# Side-chain substitutions in an antibody Fv against a muconolactone isomerase domain

The target, a muconolactone isomerase domain-containing protein from a Chloroflexota bacterium, has the sequence: MRFLTTETLKAPPTAEVQALMPAELAKVKELTEQGLVSAFYIAADRSGAWMVWNVDSQAALEELHNTLPLHPYLNSEITVLAEEM

The starting binder is an antibody Fv: VH: DVQLQESGPSLVKPSQTLSLTCSVTGDISLAGVVSWIRKFPGNRLEYMGYVSYSGSTYYNPSLKSRISITRDTSKNQYYLDLNSVTTEDTATYYCANAGYEYWGQGTLVTVSA VL: DIVLTQSPATLSVTPGNSVSLSCRASQSIDDHLHWYQQKSHESPRLLIKFADELESGIPSRFSGSGSGTDFTLSINSVETEDFGMYFCQQLNSDPLTFGGGTKLEIK

In silico complex, binder last:
Amino acid sequence: MRFLTTETLKAPPTAEVQALMPAELAKVKELTEQGLVSAFYIAADRSGAWMVWNVDSQAALEELHNTLPLHPYLNSEITVLAEEM
Amino acid sequence: DVQLQESGPSLVKPSQTLSLTCSVTGDISLAGVVSWIRKFPGNRLEYMGYVSYSGSTYYNPSLKSRISITRDTSKNQYYLDLNSVTTEDTATYYCANAGYEYWGQGTLVTVSA
Amino acid sequence: DIVLTQSPATLSVTPGNSVSLSCRASQSIDDHLHWYQQKSHESPRLLIKFADELESGIPSRFSGSGSGTDFTLSINSVETEDFGMYFCQQLNSDPLTFGGGTKLEIK
Repeated sequence: MRFLTTETLKAPPTAEVQALMPAELAKVKELTEQGLVSAFYIAADRSGAWMVWNVDSQAALEELHNTLPLHPYLNSEITVLAEEM
Repeated sequence: DVQLQESGPSLVKPSQTLSLTCSVTGDISLAGVVSWIRKFPGNRLEYMGYVSYSGSTYYNPSLKSRISITRDTSKNQYYLDLNSVTTEDTATYYCANAGYEYWGQGTLVTVSA
Repeated sequence: DIVLTQSPATLSVTPGNSVSLSCRASQSIDDHLHWYQQKSHESPRLLIKFADELESGIPSRFSGSGSGTDFTLSINSVETEDFGMYFCQQLNSDPLTFGGGTKLEIK
């Protein structure tokens, strides 16, 4: 199944939250290499991000999303995507 | 899940350096930042600072001249050094991940002559 | 630094009754406040994120409310396992700071 997550920060970032970005990008790269994430986009002003996930269920998506270093600070909206057109 | 565990001496003499290690196991990606927090006698908590996986740091201004937080990514270990300690540095020391979802069990350090 | 003032310092309650714990910030912190429980000889346990979001695995008898400067942690029908210390933490501005804590004890 394919999902789109729309990610926004819950708060303006403190120094600690800003310092998580390299770890976040490293984790997204790992998930991409595993084929679990197929697209990752960041707004030019860093106000948001979008990810396309290829996982078996929304429960599996939520479990993987909870492994993101930034997950405690993210609001995430999940959209179920049609299979490839 | 990630596990954090503090280790180091339980007794340090005044004027010496307090040195602690936080060992991280499990899903180490959840320790992209490791923060140090201490709890004084009387239940006052103080945020000390952090080091990130990339090596960036932040120190509480109250400790800035005395504190150093470092890491060894090959060992998944994070280190706290607090210089020139006094009895007022007696506390239980914790390490935690950025989300504060995961904490070590804490280690009591007593500063006494 | 942002000062968080928790009240009361000690709260005595009979199990089964409900309680509310207060945390007040010295300036607006929006909803950037976490609540923790700490029992004797244990590490802090995250209960509530961002004023009102229940952490996964925390019983639903815990809830949080408030924004700006005044925040409340509520425990409906206190159980014996709930006794211990409760702390608030602000995540709005560096340095991050904690409140002084409220001790919840059996009446």

Residues are numbered sequentially along each chain, not by an antibody convention. The Fv initially covers target loop residues K10, A11 and P12, a helical face bearing A15, E16, A19 and L20, and a patch running from T67 to Y73. The site thus combines nonpolar surface with the opposite charges of K10 and E16. All structures, and the binding outcomes drawn from them, are computed rather than measured.

## 1. Heavy-chain L30H + S52V + N97K and light-chain H32Y

The predicted effect of heavy-chain L30H + S52V + N97K with light-chain H32Y on binding is detrimental. Beforehand, heavy-chain L30 rests on target T67, S52 grazes target A19 and N97 has no stable partner, while light-chain H32 lies against target A11 and P12. The candidate yields no reliable pose, and the loss cannot be assigned to one substitution.

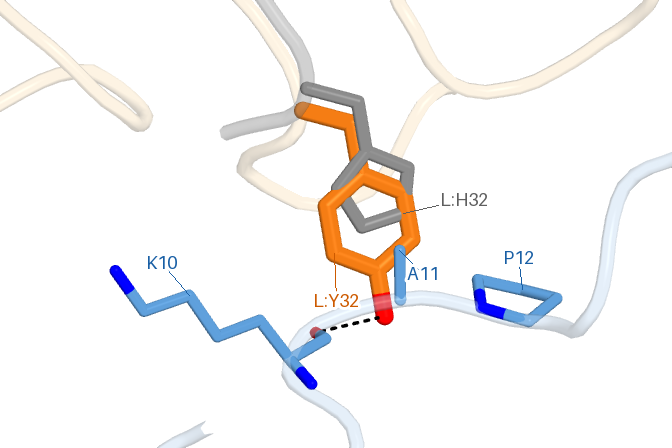
Light-chain H32Y beside target K10, A11 and P12, with the old side chain gray, the new one orange and the target's residues blue. In every panel, a dashed line is a polar contact in that particular model; the description keeps to bonds found in a majority of the models.

## 2. Heavy-chain G99H

Heavy-chain G99H is predicted to loosen the hold on the target. The glycine, in CDR-H3, only brushes target P72 and Y73. A histidine ring might crowd this patch or restrict the loop, but the complex is too uncertain to tell.

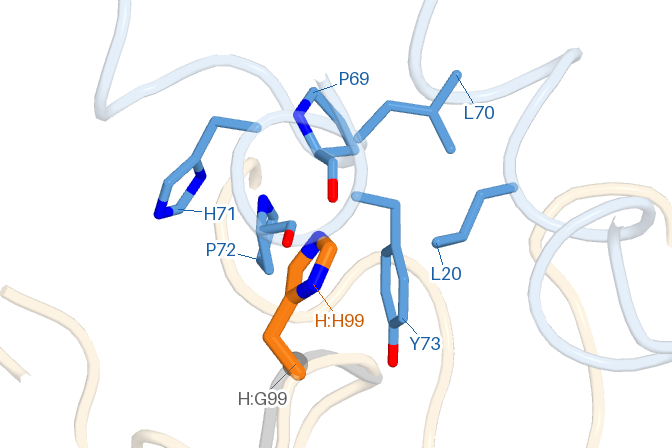
Heavy-chain G99H laid onto the earlier design's pose, near target L20 and P69 to Y73.

## 3. Heavy-chain S29G + Y53F + Y100F and light-chain D52T

Taken together, heavy-chain S29G + Y53F + Y100F and light-chain D52T appear to disfavor predicted binding. Of the original residues, only heavy-chain Y100 engages the target firmly, lying against and hydrogen-bonding to target E16. Phenylalanine lacks the hydroxyl for such a bond, a plausible cost, although the substitution is not isolated and no dependable pose emerges.

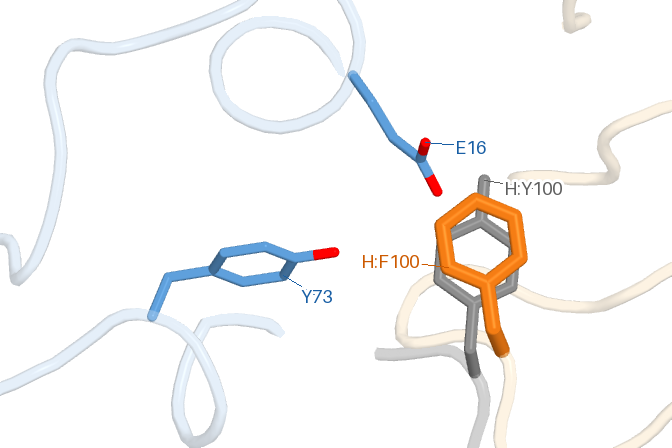
Heavy-chain Y100F with target E16 and Y73.

## 4. Light-chain F50V + E53P

The binder carrying light-chain F50V + E53P shows a loss of predicted affinity relative to the best design so far. In CDR-L2, F50 covers target K10 and Y73, and E53 forms a salt bridge with the same lysine. The new pose is unresolved, but losing both a broad ring and a complementary charge probably leaves K10 poorly held.

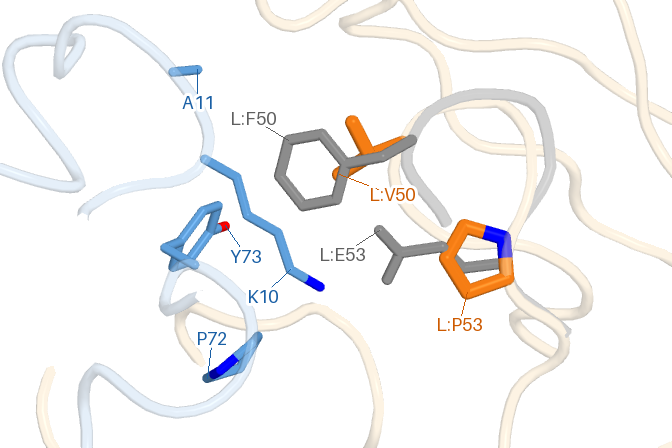
Light-chain F50V + E53P laid onto the earlier design's pose, near target K10, A11, P72 and Y73.

## 5. Heavy-chain Y100R

Versus the best design so far, heavy-chain Y100R binds better in the model. The tyrosine's hydrogen bond and packing with target E16 give way to a salt bridge, and heavy-chain A98 now also contacts E16. A positive guanidinium group apparently suits this carboxylate better than a neutral hydroxyl does. The substitution is carried forward.

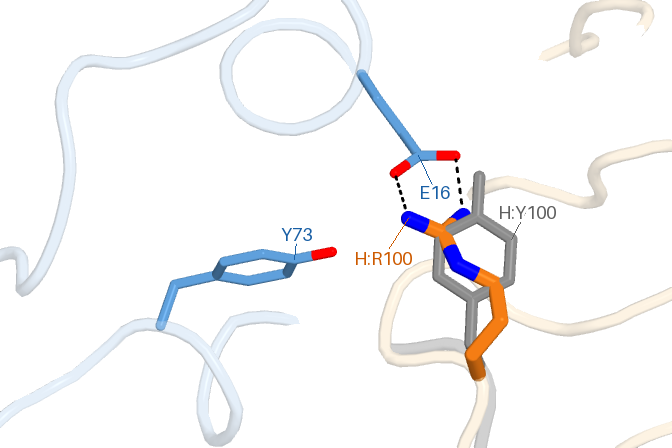
Heavy-chain Y100R with target E16 and Y73.

## 6. Heavy-chain S29G + S54G + R100F and light-chain H32Y

The computed effect of heavy-chain S29G + S54G + R100F with light-chain H32Y is unfavorable. The two serines are marginal to the interface, but R100F removes the salt bridge to target E16. Light-chain H32Y replaces a residue that packs against target A11 and P12 and hydrogen-bonds to the backbone of K10. Either could matter, and no trustworthy pose separates them.

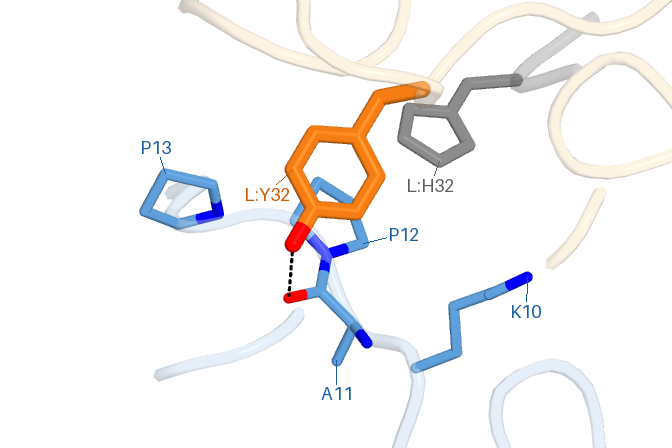
Light-chain H32Y with target K10, A11, P12 and P13.

## 7. Heavy-chain D27H + V33I

Heavy-chain D27H + V33I leaves the predicted hold on the target tighter. In CDR-H1, D27 skims target K27 and T67, whereas the histidine has no lasting contact. I33 keeps the valine's packing against target E16 and L20 but not A19.

Elsewhere, the backbone hydrogen bond to target Y73 passes from heavy-chain A98 to G99, and heavy-chain E101 settles against target H71 and P72. Heavy-chain A98 loses target E16, and light-chain H32 loses target A11. The gain may reflect this reseating of CDR-H3, though neither substitution can be credited alone. Both are retained.

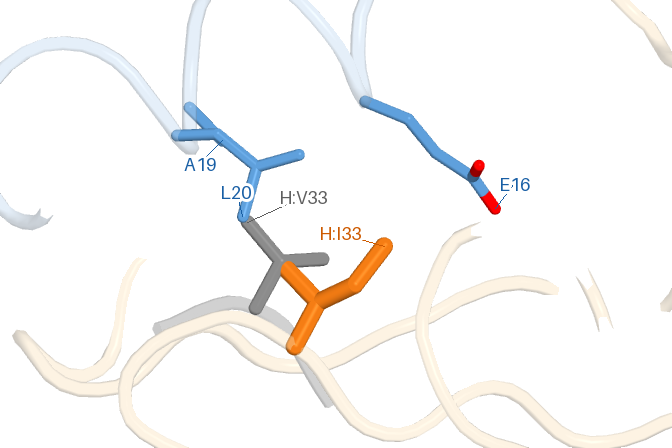
Heavy-chain V33I with target E16, A19 and L20.

## 8. Heavy-chain G99H

Taken on its own in this newer background, heavy-chain G99H appears to disfavor predicted binding strongly. The histidine keeps the backbone hydrogen bond to target Y73 and adds packing against P72 and Y73. However, heavy-chain E101 loses its hydrogen bond and packing with target H71, and heavy-chain Y47 loses a hydrogen bond to target E16. The ring may be accommodated at its neighbors' expense in this setting.

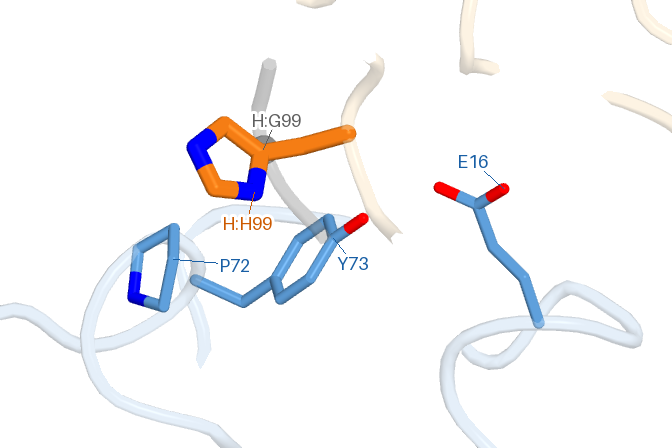
Heavy-chain G99H with target E16, P72 and Y73.

## 9. Heavy-chain G99W

Compared with the best design so far, the binder carrying heavy-chain G99W shows a large loss of predicted affinity. The indole spreads over target L20, L70, P72 and Y73, and light-chain H32 regains target A11. Yet the backbone hydrogen bond to Y73 disappears, as do the contacts of heavy-chain E101 with target H71 and P72. The added nonpolar contact does not seem to repay this disturbance.

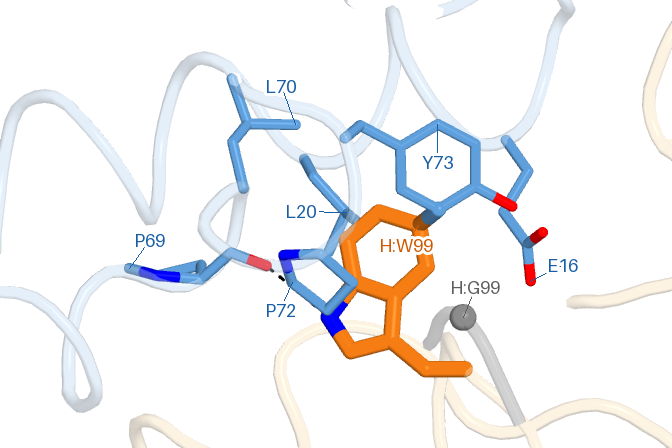
Heavy-chain G99W with target E16, L20, P69, L70, P72 and Y73.

## 10. Light-chain F50E

Light-chain F50E is predicted to bind far worse than the best design so far. The phenylalanine lies against target K10, A11 and Y73, and with glutamate the complex cannot be placed reliably. Although a carboxylate might seem a natural partner for K10, the position probably needs a broad nonpolar surface, and light-chain E53 already supplies the negative charge.

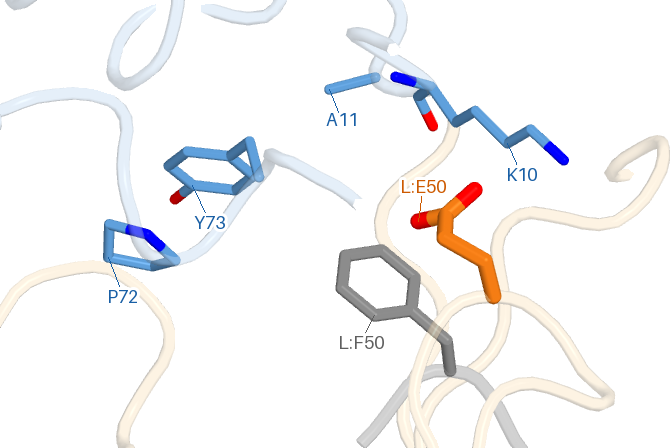
Light-chain F50E with target K10, A11, P72 and Y73.

## 11. Heavy-chain S35E + Y53I + R100N and light-chain D94E

The modelled effect of heavy-chain S35E + Y53I + R100N with light-chain D94E is severely detrimental. Heavy-chain Y53 has no regular partner, but R100N removes the positive charge facing target E16 while S35E places a negative one nearby. Light-chain D94E lengthens a residue that touches target T14 and hydrogen-bonds to the backbone of A15. Repulsion at E16 is one possible cause, unconfirmed without a credible pose.

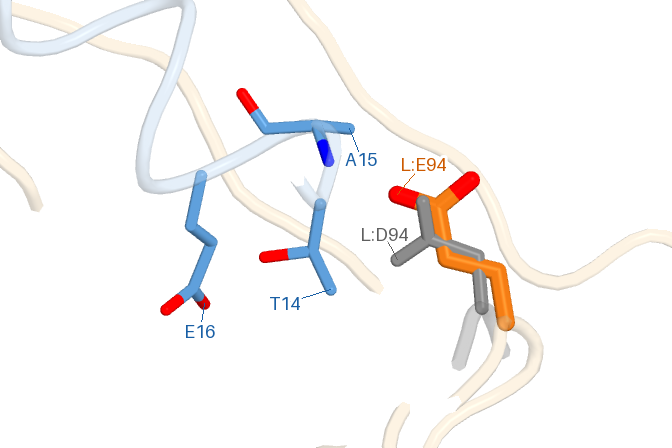
Light-chain D94E laid onto the earlier design's pose, near target T14, A15 and E16.

## 12. Heavy-chain Y53S + R100N and light-chain F50V + L91T

Heavy-chain Y53S + R100N with light-chain F50V + L91T leaves the predicted hold much looser. The salt bridge to target E16 is again forfeited, and light-chain F50 and L91, both in contact with target Y73, become smaller. The binding mode is undetermined, and several supports may have been weakened at once.

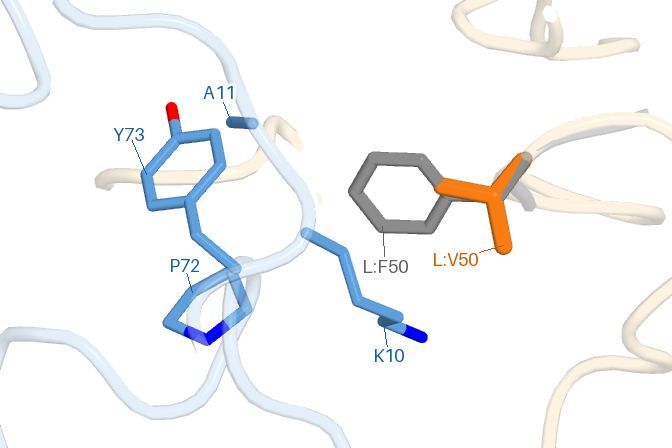
Light-chain F50V laid onto the earlier design's pose, near target K10, A11, P72 and Y73.

## 13. Light-chain S93Y

By itself, light-chain S93Y appears highly unfavorable to predicted binding. The serine, in CDR-L3, makes only glancing contact with target T14, and the tyrosine candidate has no well-defined pose. The contacts do not explain so large a loss, though a bulky ring might displace the adjacent light-chain D94.

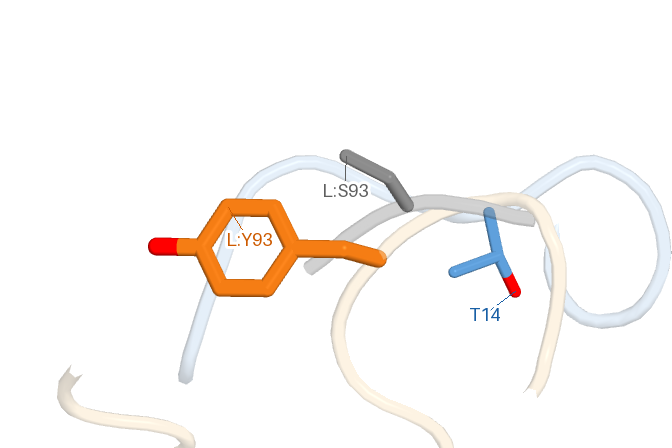
Light-chain S93Y with target T14.

## 14. Heavy-chain I28M

The binder carrying heavy-chain I28M shows essentially no change in predicted affinity. The isoleucine just reaches target N66, and the methionine makes no persistent contact, so this peripheral position seems to contribute little. The best design so far keeps I28.

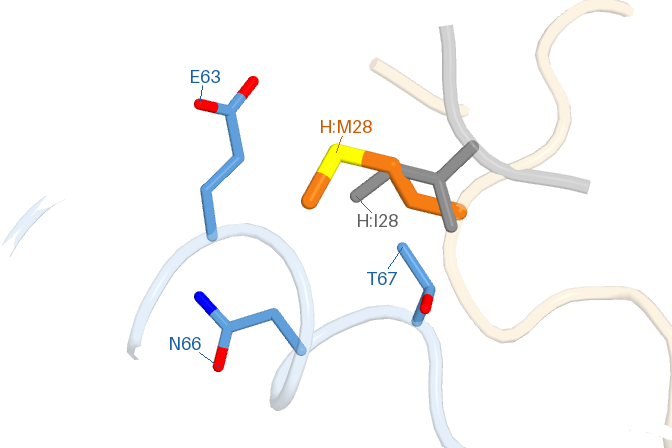
Heavy-chain I28M with target E63, N66 and T67.

## 15. Heavy-chain I33V + Y50L + G99H and light-chain N92H

Versus the best design so far, heavy-chain I33V + Y50L + G99H with light-chain N92H is predicted to bind better. The restored heavy-chain V33 contacts target A19 and L20 rather than E16 and L20. In CDR-H2, L50 preserves the tyrosine's packing on target A15, E16 and A19 but gives up its hydrogen bond to the A15 backbone. Heavy-chain H99 rests against target P72 and Y73, returning the backbone hydrogen bond with Y73 to heavy-chain A98. Light-chain H92, like the asparagine, only grazes target P12 and T14, while light-chain H32 recovers target A11.

The heavy-chain Y47 and E101 contacts lost in candidate 8 are lost here too, so their absence cannot alone explain that result. Smaller residues at heavy-chain 33 and 50 may let the interface accommodate H99, but no candidate isolates this. All four substitutions are carried forward.

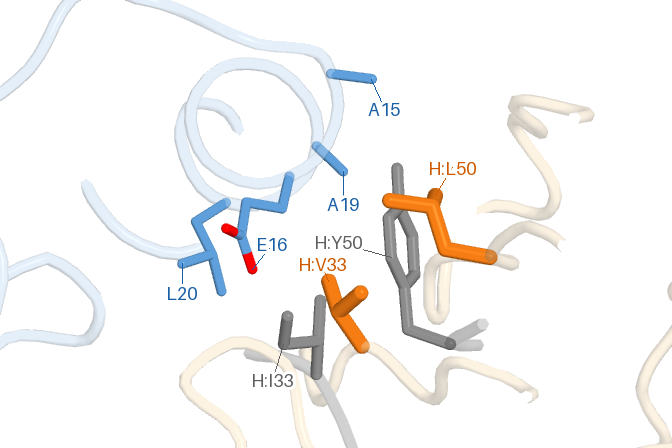
Heavy-chain Y50L + I33V with target A15, E16, A19 and L20.

## 16. Heavy-chain G32P

The predicted effect of heavy-chain G32P on binding is favorable. The glycine has no consistent contact, whereas proline meets target A23, extending the nonpolar interface along the helix. Light-chain D94 also gains packing against target A15. Proline may additionally stiffen CDR-H1, and the substitution is kept.

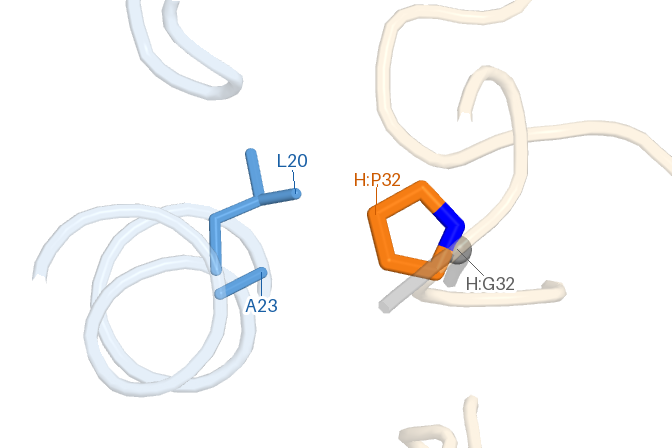
Heavy-chain G32P with target L20 and A23.

## The resulting design and what the target favors

Candidate 16 is the best design overall, with a confidently modelled interface and much stronger predicted binding than the starting Fv. It carries heavy-chain D27H + G32P + Y50L + G99H + Y100R and light-chain N92H.

Its sequence is: VH: DVQLQESGPSLVKPSQTLSLTCSVTGHISLAPVVSWIRKFPGNRLEYMGLVSYSGSTYYNPSLKSRISITRDTSKNQYYLDLNSVTTEDTATYYCANAHREYWGQGTLVTVSA VL: DIVLTQSPATLSVTPGNSVSLSCRASQSIDDHLHWYQQKSHESPRLLIKFADELESGIPSRFSGSGSGTDFTLSINSVETEDFGMYFCQQLHSDPLTFGGGTKLEIK

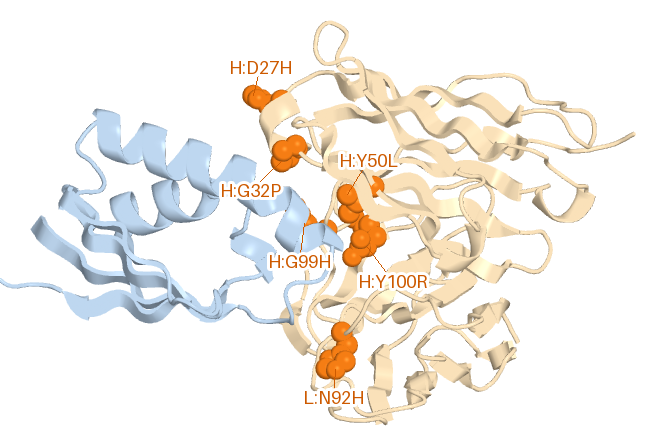
The final complex, with the target pale blue, the binder pale orange and side chains that differ from the start as orange spheres.

The predictions favor a complementary charge for each of the site's charged residues: heavy-chain R100 for target E16, and light-chain E53 for target K10. Along the target helix from A15 to A23, they favor compact nonpolar side chains at heavy-chain P32, V33, L50 and A98, with Y58 covering A15. Target Y73 is held by the aromatic light-chain F50 and aliphatic L91, together with heavy-chain H99. On the target loop side, light-chain H32 and D94 combine packing with hydrogen bonds to the backbone of K10 and A15. The evidence is most direct for heavy-chain R100 and P32 and light-chain F50, each examined by a single substitution.

The predictions argue against glutamate at light-chain 50, tyrosine at light-chain 93 and tryptophan at heavy-chain 99. Less directly, they discourage replacing heavy-chain R100 with a neutral residue or light-chain H32 with tyrosine. Histidine at heavy-chain 99 is disfavored as a lone substitution and appears in an improved design only alongside other changes.